Biochemist: The binder covers a helical stretch of a Terrabacteria transcriptional regulator, its neighbouring loops and a little of a strand. It is an antibody Fv, numbered sequentially along each chain.

Target: MTTLGIKTSATATATFPELLTAEQVAELLGVSAATVSRWGALREHGADVGPPCYTLSDRVRRWDAAEVRAWLRKVRR

Starting design: VH: EVQLLESGGGLVQPGGSLRLSCAVSGITFSSALVNWVRQAPGKGLEWIGIITQSGSTSYATWAKGRFTISRDNSKNTVYLQMNSLRAEDTAVYYCARDNVEGLTLAGLDLWGQGTLVTVSS VL: DIQMTQSPSSVSASVGDRVTITCQSSPSDVEVLVSWYQQKPGKAPKLLIYEASKLESGVPSRFSGSGSGTDFTLTISSLQPEDFATYYCGGLDVDVVKLTFGGGTKVEIK

Here is the predicted structure of the unmutated complex.
Amino acid sequence: MTTLGIKTSATATATFPELLTAEQVAELLGVSAATVSRWGALREHGADVGPPCYTLSDRVRRWDAAEVRAWLRKVRR
Amino acid sequence: EVQLLESGGGLVQPGGSLRLSCAVSGITFSSALVNWVRQAPGKGLEWIGIITQSGSTSYATWAKGRFTISRDNSKNTVYLQMNSLRAEDTAVYYCARDNVEGLTLAGLDLWGQGTLVTVSS
Amino acid sequence: DIQMTQSPSSVSASVGDRVTITCQSSPSDVEVLVSWYQQKPGKAPKLLIYEASKLESGVPSRFSGSGSGTDFTLTISSLQPEDFATYYCGGLDVDVVKLTFGGGTKVEIK
Repeated sequence: MTTLGIKTSATATATFPELLTAEQVAELLGVSAATVSRWGALREHGADVGPPCYTLSDRVRRWDAAEVRAWLRKVRR
Repeated sequence: EVQLLESGGGLVQPGGSLRLSCAVSGITFSSALVNWVRQAPGKGLEWIGIITQSGSTSYATWAKGRFTISRDNSKNTVYLQMNSLRAEDTAVYYCARDNVEGLTLAGLDLWGQGTLVTVSS
Repeated sequence: DIQMTQSPSSVSASVGDRVTITCQSSPSDVEVLVSWYQQKPGKAPKLLIYEASKLESGVPSRFSGSGSGTDFTLTISSLQPEDFATYYCGGLDVDVVKLTFGGGTKVEIK
């Protein structure tokens, strides 16, 4: 999701994706936050590494928790 | 076995241009991010730029405008186009990979042997 | 681009000495991943340490890396004859896919 639209209603709150920071993704995956940030930057340059993310600015990225989980299932061996 | 081999170095006059090649063998070309790094005689390492599998690039600020990295997937080859060459561009030019298939990689784990570029009248 | 300030520029040491080399990244608000390289004359550099402290495969355990934030250290616990070389740190700016090398440290026989 590339936009930040927030409603104050309960319906909008229920549908708003859970957005994670690099630190939060790193904690979940057992890697460093630096690694997660690098994945986001590399994906912006077309490398197929790490989970999909939103690039809000050159140095600010967020990850949808559901997309992180989907990615983890895809890379399971 | 994965190998990187630079070629195309030689003597060039100031103001001239030269294209270097980095042939990648022994791996899938898509598993490697290819960097160019140079080293002037007696000096340290200087990063030039990187190209990803999609052809997207990032450059050191000093290299933008004169140096262009490209790739030809059909030949498993990465190029460094150097324009408006100056004496200070005299160096050994290396290609090196950053292997991102590992979740923890953050280093140039494989280097070519380098190719010498001499810019002199 | 970030800067990697490496020190000392050279060190004169004997076999068996403990050698410590440092790198500092700037600006301090940019997160970096640090790697360390060894280069012998006429040869390409060789990766020793990645992610500040992880030993590359085949590298002797006398090499170690440490540090976080802006301050990073490469240590050779007991210098061997084959360790006389020049060492470089590399700082990867993780947000923008740019790498910067430190100025290098030449380790010479005393």

What does that surface offer?

Structural biologist: The target presents three arginines, R38, R59 and R61, nonpolar side chains at A34, A41 and L42, and a helix end running from H45 into G46 and A47. All the structures and binding outcomes we discuss are computed predictions, not measurements.

Biochemist: Does the antibody bind better with heavy-chain L105D + light-chain V96P?

Structural biologist: No, it is predicted to bind far worse, so the starting design remains the incumbent. The leucine only grazes target R38, and the valine target A41, D58 and R59. The variant has no reliable pose. Burying a charge or constraining a loop with proline could be costly, but the two effects can't be separated.

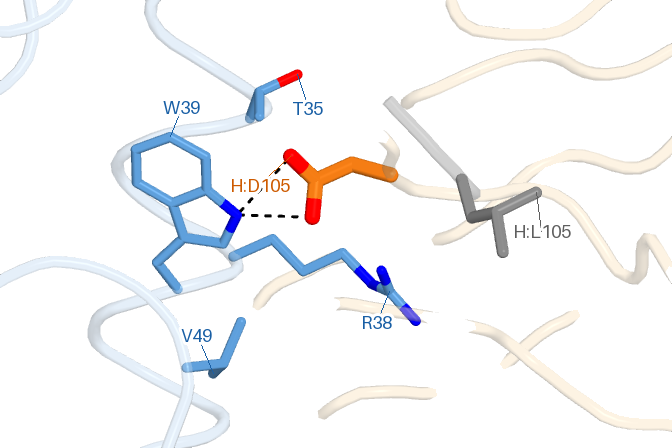
Heavy-chain L105D near target T35, R38, W39 and V49, with the old side chain gray, the new one orange and target residues blue. Each close-up shows one of several predicted models, with close polar atoms joined by dashes; only those that persist from model to model count as bonds in the text.

Biochemist: Is heavy-chain S56Y + light-chain D93F an improvement?

Structural biologist: No, a predicted regression. The serine hydrogen-bonds to target H45 and rests against it, while the aspartate forms a salt bridge with target R59. Phenylalanine cannot replace that charge, and tyrosine may crowd the histidine, though where either ring ends up is uncertain.

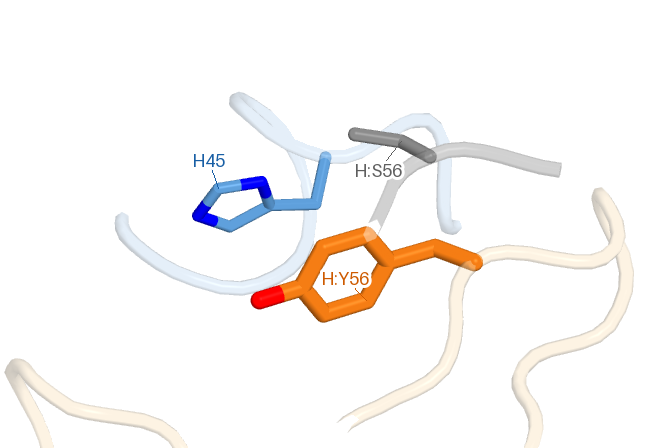
Heavy-chain S56Y beside target H45.

Biochemist: If light-chain V30L + D93A were the only difference from the incumbent, would binding stay the same?

Structural biologist: No, it would be expected to fall sharply. Both original residues meet target R59, the valine by packing and the aspartate by charge. One mutation adds bulk and the other removes the acid, and the resulting complex can't be modelled with confidence.

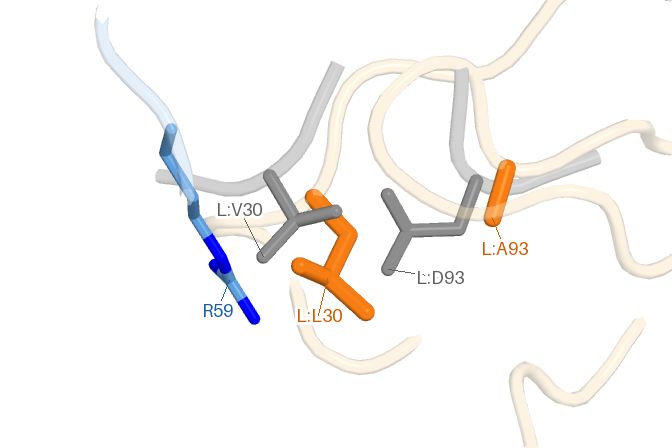
Light-chain V30L + D93A around target R59.

Biochemist: Does heavy-chain D98W + light-chain V94Y bind better?

Structural biologist: No, far worse in the prediction. The aspartate, in CDR-H3, pairs with target R38, and the valine, in CDR-L3, fits against target A34, S37 and R38. No dependable pose emerges. Lost charge pairing, crowding against the helix or both could be responsible.

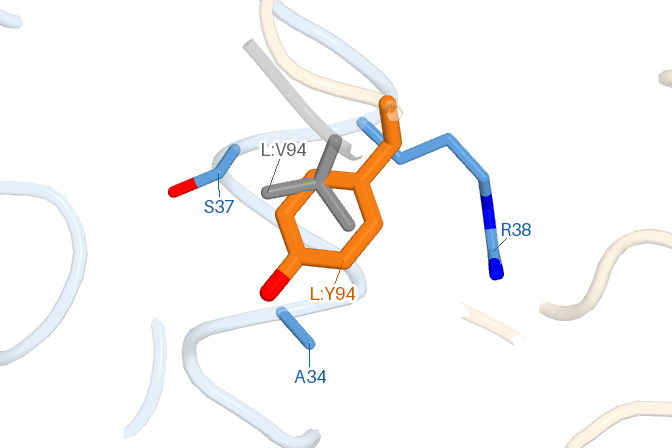
Light-chain V94Y with target A34, S37 and R38.

Biochemist: Does heavy-chain D98N + light-chain D93Y improve binding?

Structural biologist: No, it is a large computed regression. These aspartates form salt bridges with target R38 and R59, respectively. Asparagine keeps roughly the shape of aspartate, but neither replacement is charged. That may explain the loss, although the variant's placement is too uncertain to show it.

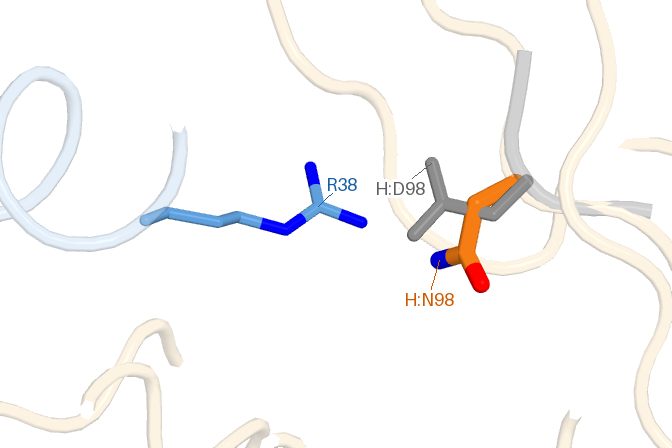
Heavy-chain D98N near target R38, with the variant laid onto the earlier design's pose.

Biochemist: Would binding be unchanged with heavy-chain Q53I + S54W?

Structural biologist: No, predicted binding decreases. In CDR-H2, the glutamine brushes target A47, while the serine lies against target G46 and hydrogen-bonds to the H45 backbone. Two hydrophobic replacements may suit that exposed backbone poorly, but there is no trustworthy pose to check.

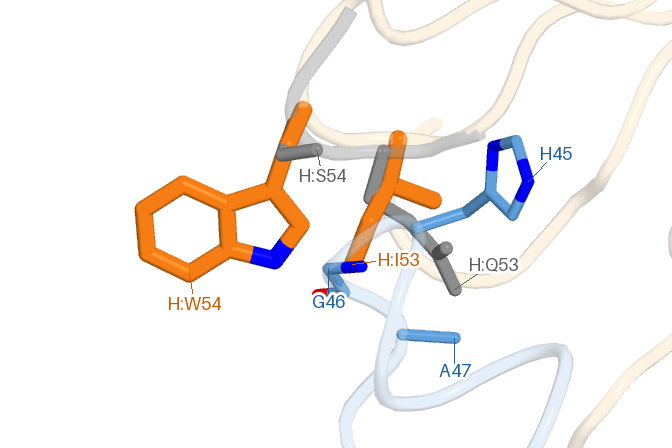
Heavy-chain Q53I + S54W beside target H45, G46 and A47.

Biochemist: Is binding better with light-chain V94M alone?

Structural biologist: No, it is predicted to be far worse. Valine's compact, branched side chain nestles against target A34, S37 and R38, whereas methionine yields no convincing arrangement. Both are hydrophobic, so I infer that size and shape matter against this face of the helix.

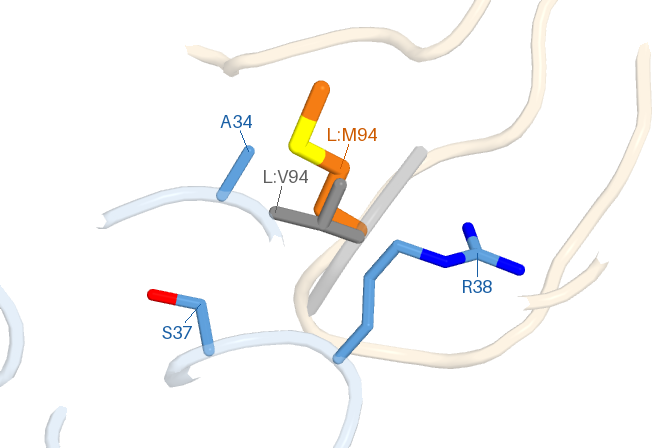
Light-chain V94M with target A34, S37 and R38.

Biochemist: Is heavy-chain L105D + light-chain D93V an improvement?

Structural biologist: No, a large modelled regression. The leucine only skims target R38, and an acid near that arginine might seem attractive. But the other mutation removes the acid paired with target R59. The new contacts are unresolved, and heavy-chain L105D is never tested alone, so its share is unknown.

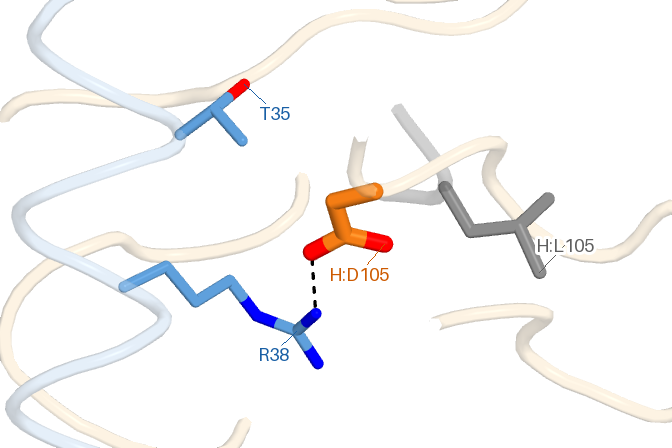
Heavy-chain L105D near target T35 and R38.

Biochemist: With light-chain D93A as the only difference, would binding hold steady?

Structural biologist: No, it is expected to drop steeply. Alanine cannot make the salt bridge to target R59, and the antibody no longer has a well-defined pose. This trial isolates the mutation: it is damaging even without light-chain V30L, and added bulk can't be the reason.

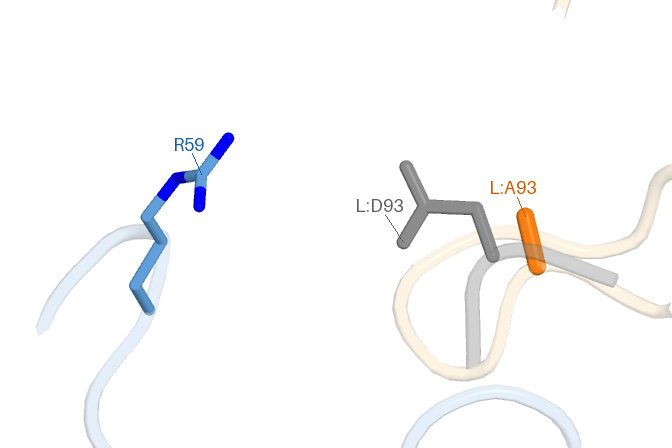
Light-chain D93A beside target R59.

Biochemist: Does light-chain E51D bind better?

Structural biologist: No, predicted binding is about the same, and the incumbent stays. Either acid in this CDR-L2 position only just reaches target T35, so shortening it probably matters little. Elsewhere, heavy-chain L103 loses its packing against target W39 without evident cost.

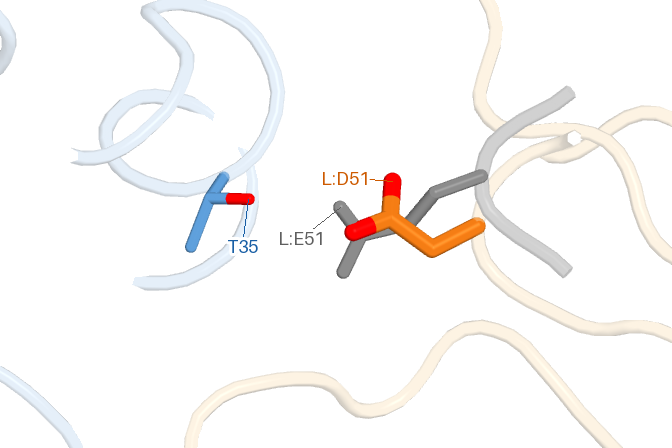
Light-chain E51D near target T35.

Biochemist: Does heavy-chain T52S represent an improvement?

Structural biologist: No, a regression in predicted binding. Serine, like threonine, lies against target H45 and hydrogen-bonds to its backbone, so the contacts don't explain the result. Threonine's extra methyl group might help hold the loop in shape.

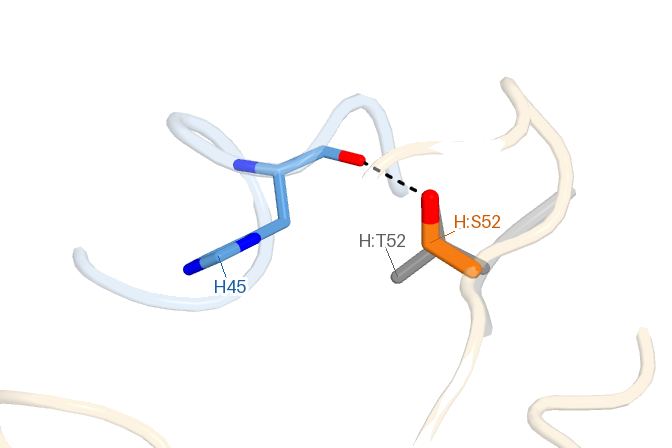
Heavy-chain T52S beside target H45.

Biochemist: Would light-chain D95I leave binding as it is?

Structural biologist: No, computed binding falls a long way. This aspartate lies against target R59, forms salt bridges with both R59 and R61, and makes a backbone hydrogen bond with R61. The isoleucine variant can't be placed reliably, plausibly because a branched hydrocarbon offers those arginines no countercharge.

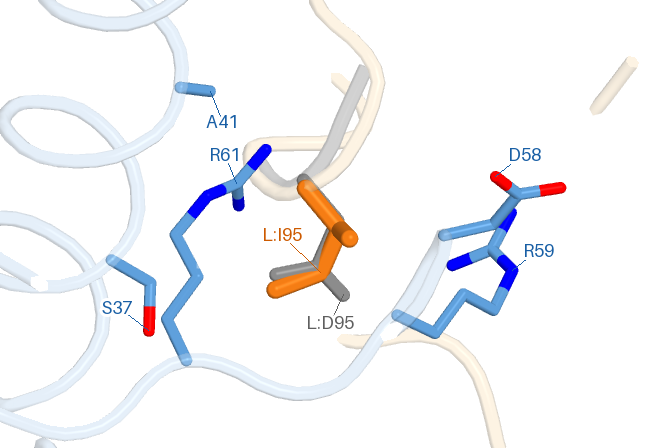
Light-chain D95I among target S37, A41, D58, R59 and R61.

Biochemist: Does the antibody bind better with heavy-chain S54N + light-chain D95L?

Structural biologist: No, worse, according to the prediction. Asparagine still touches target G46 but lacks serine's hydrogen bond to the H45 backbone. Leucine keeps the packing on target R59 and the backbone bond with R61, but gives up the salt bridges. Light-chain V30 also loses contact with target R59. The missing charge is a likely contributor, though neither mutation is isolated.

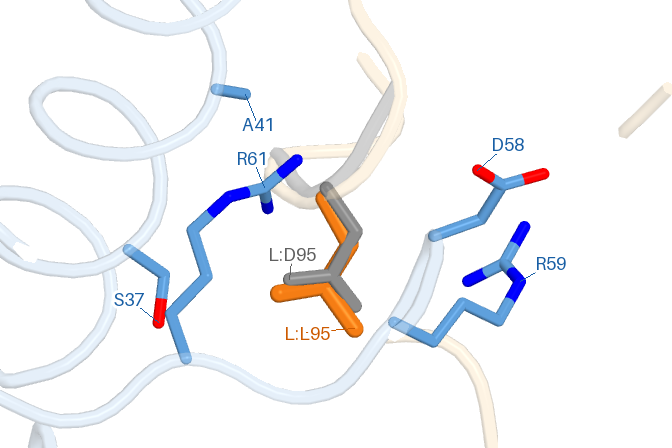
Light-chain D95L among target S37, A41, D58, R59 and R61.

Biochemist: Is light-chain D93Y on its own an improvement?

Structural biologist: No, a large predicted regression. An aromatic ring can stack against arginine, but no credible pose shows it replacing the salt bridge to target R59. Since small alanine and large tyrosine both fare badly here, the charge is probably what counts.

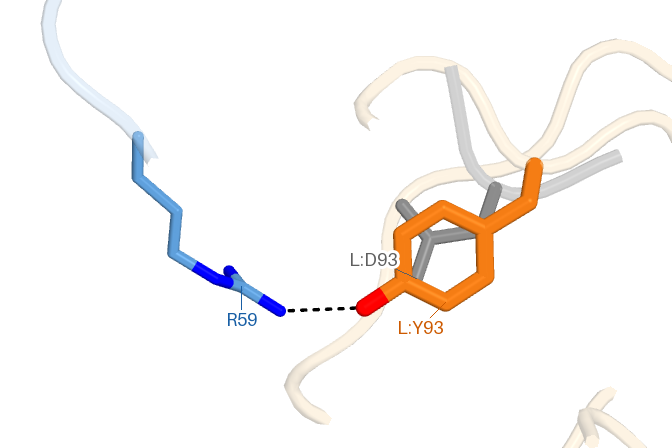
Light-chain D93Y beside target R59.

Biochemist: If only heavy-chain L33I changed, would binding remain the same?

Structural biologist: No, it would be expected to decrease. Leucine in CDR-H1 packs against target L42, while isoleucine loses that contact and merely grazes target A47. They are isomers, so moving the branch toward the backbone seems enough to spoil this hydrophobic fit.

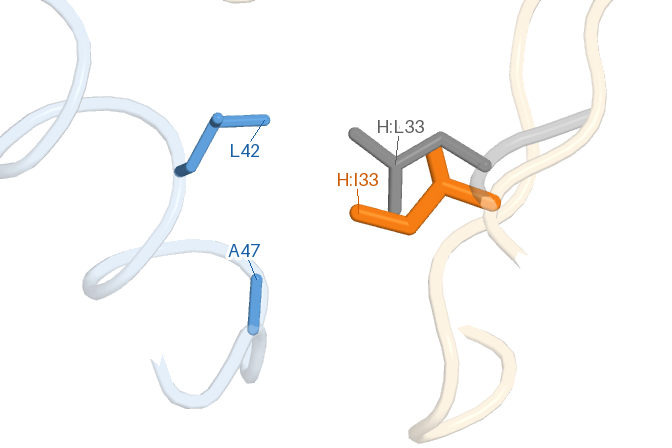
Heavy-chain L33I with target L42 and A47.

Biochemist: Is binding better with light-chain L92D?

Structural biologist: Yes, it is predicted to be better, and this variant becomes the incumbent. Leucine rests against target R38, and aspartate keeps that contact while adding a salt bridge. Arginine's broad, charged head can engage more than one carboxylate, so the new acid plausibly complements heavy-chain D98.

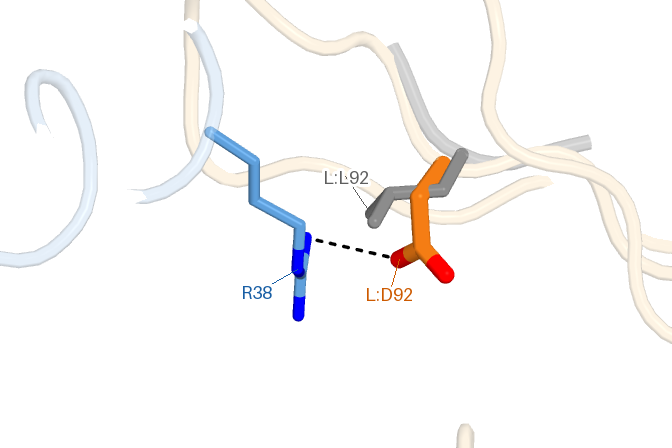
Light-chain L92D beside target R38.

Biochemist: On that background, is light-chain V94Y an improvement?

Structural biologist: No, a large computed regression. In the incumbent, valine touches target A34 and S37 and shares a backbone-to-backbone hydrogen bond with R38. Tyrosine contacts the same residues but loses that bond, and light-chain E31 comes away from target A34. Heavy-chain L105 gains packing on target T35, and light-chain D95 a salt bridge to target R61 that this incumbent lacks. These apparently don't compensate, and I suspect the ring disturbs the loop's close fit.

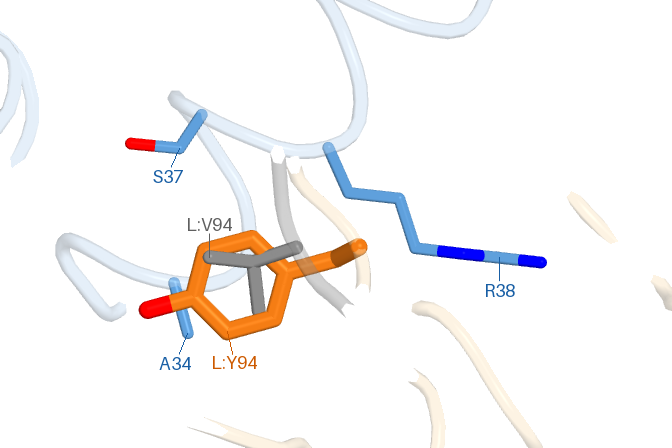
Light-chain V94Y with target A34, S37 and R38.

Biochemist: Would adding heavy-chain S54K + S56G to the incumbent leave binding unchanged?

Structural biologist: No, predicted binding increases, and both mutations are kept. Lysine stays against target G46 but loses serine's hydrogen bond to the H45 backbone. Glycine trades packing on target H45 for a backbone-to-backbone hydrogen bond with it.

Elsewhere, heavy-chain T52 gains contact with target A47, and heavy-chain T104 and L105 gain backbone hydrogen bonds with target R38, while heavy-chain L103 stops packing on target W39 and W71. Glycine may let the loop settle differently, but neither mutation can be credited alone.

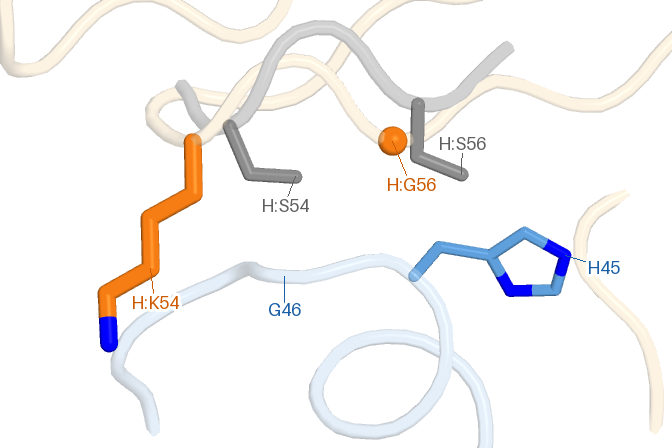
Heavy-chain S54K + S56G beside target H45 and G46.

Biochemist: Which design comes out best overall?

Structural biologist: The one carrying light-chain L92D and heavy-chain S54K + S56G. It is predicted to bind far better than the starting design, with a confidently modelled interface.

Final design: VH: EVQLLESGGGLVQPGGSLRLSCAVSGITFSSALVNWVRQAPGKGLEWIGIITQKGGTSYATWAKGRFTISRDNSKNTVYLQMNSLRAEDTAVYYCARDNVEGLTLAGLDLWGQGTLVTVSS VL: DIQMTQSPSSVSASVGDRVTITCQSSPSDVEVLVSWYQQKPGKAPKLLIYEASKLESGVPSRFSGSGSGTDFTLTISSLQPEDFATYYCGGDDVDVVKLTFGGGTKVEIK

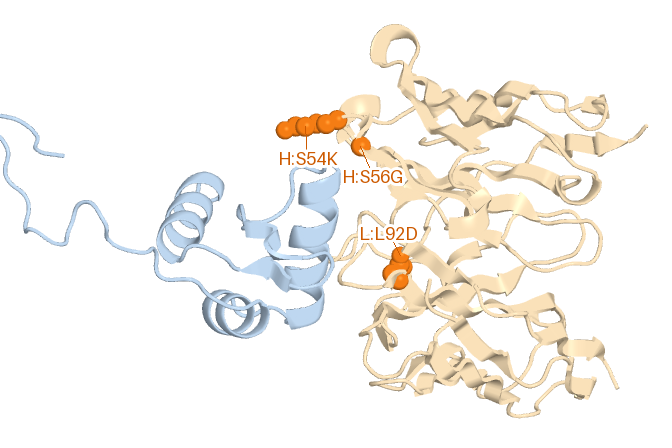
The whole final complex, with the target pale blue, the binder pale orange and side chains that differ from the start as orange spheres.

Biochemist: So what does this target want from a binder?

Structural biologist: The predictions favor acids facing its arginines: light-chain D92 and heavy-chain D98 at target R38, and light-chain D93 and D95 at target R59, with the latter aspartate also making a backbone bond with target R61. Single mutations support each of those light-chain acids, whereas heavy-chain D98 changes only in paired trials.

Along the helix, they favor closely fitting nonpolar side chains: compact light-chain V94 against target A34 and S37, and heavy-chain L33 against target L42. Around target H45 and G46, they favor heavy-chain T52 and the heavy-chain K54 and G56 combination.

They argue against neutralizing the interface aspartates, enlarging light-chain V94 and, more tentatively, putting large aromatics in CDR-H2. Even conservative swaps deserve caution, since removing a methyl group or shifting a branch can lower predicted binding.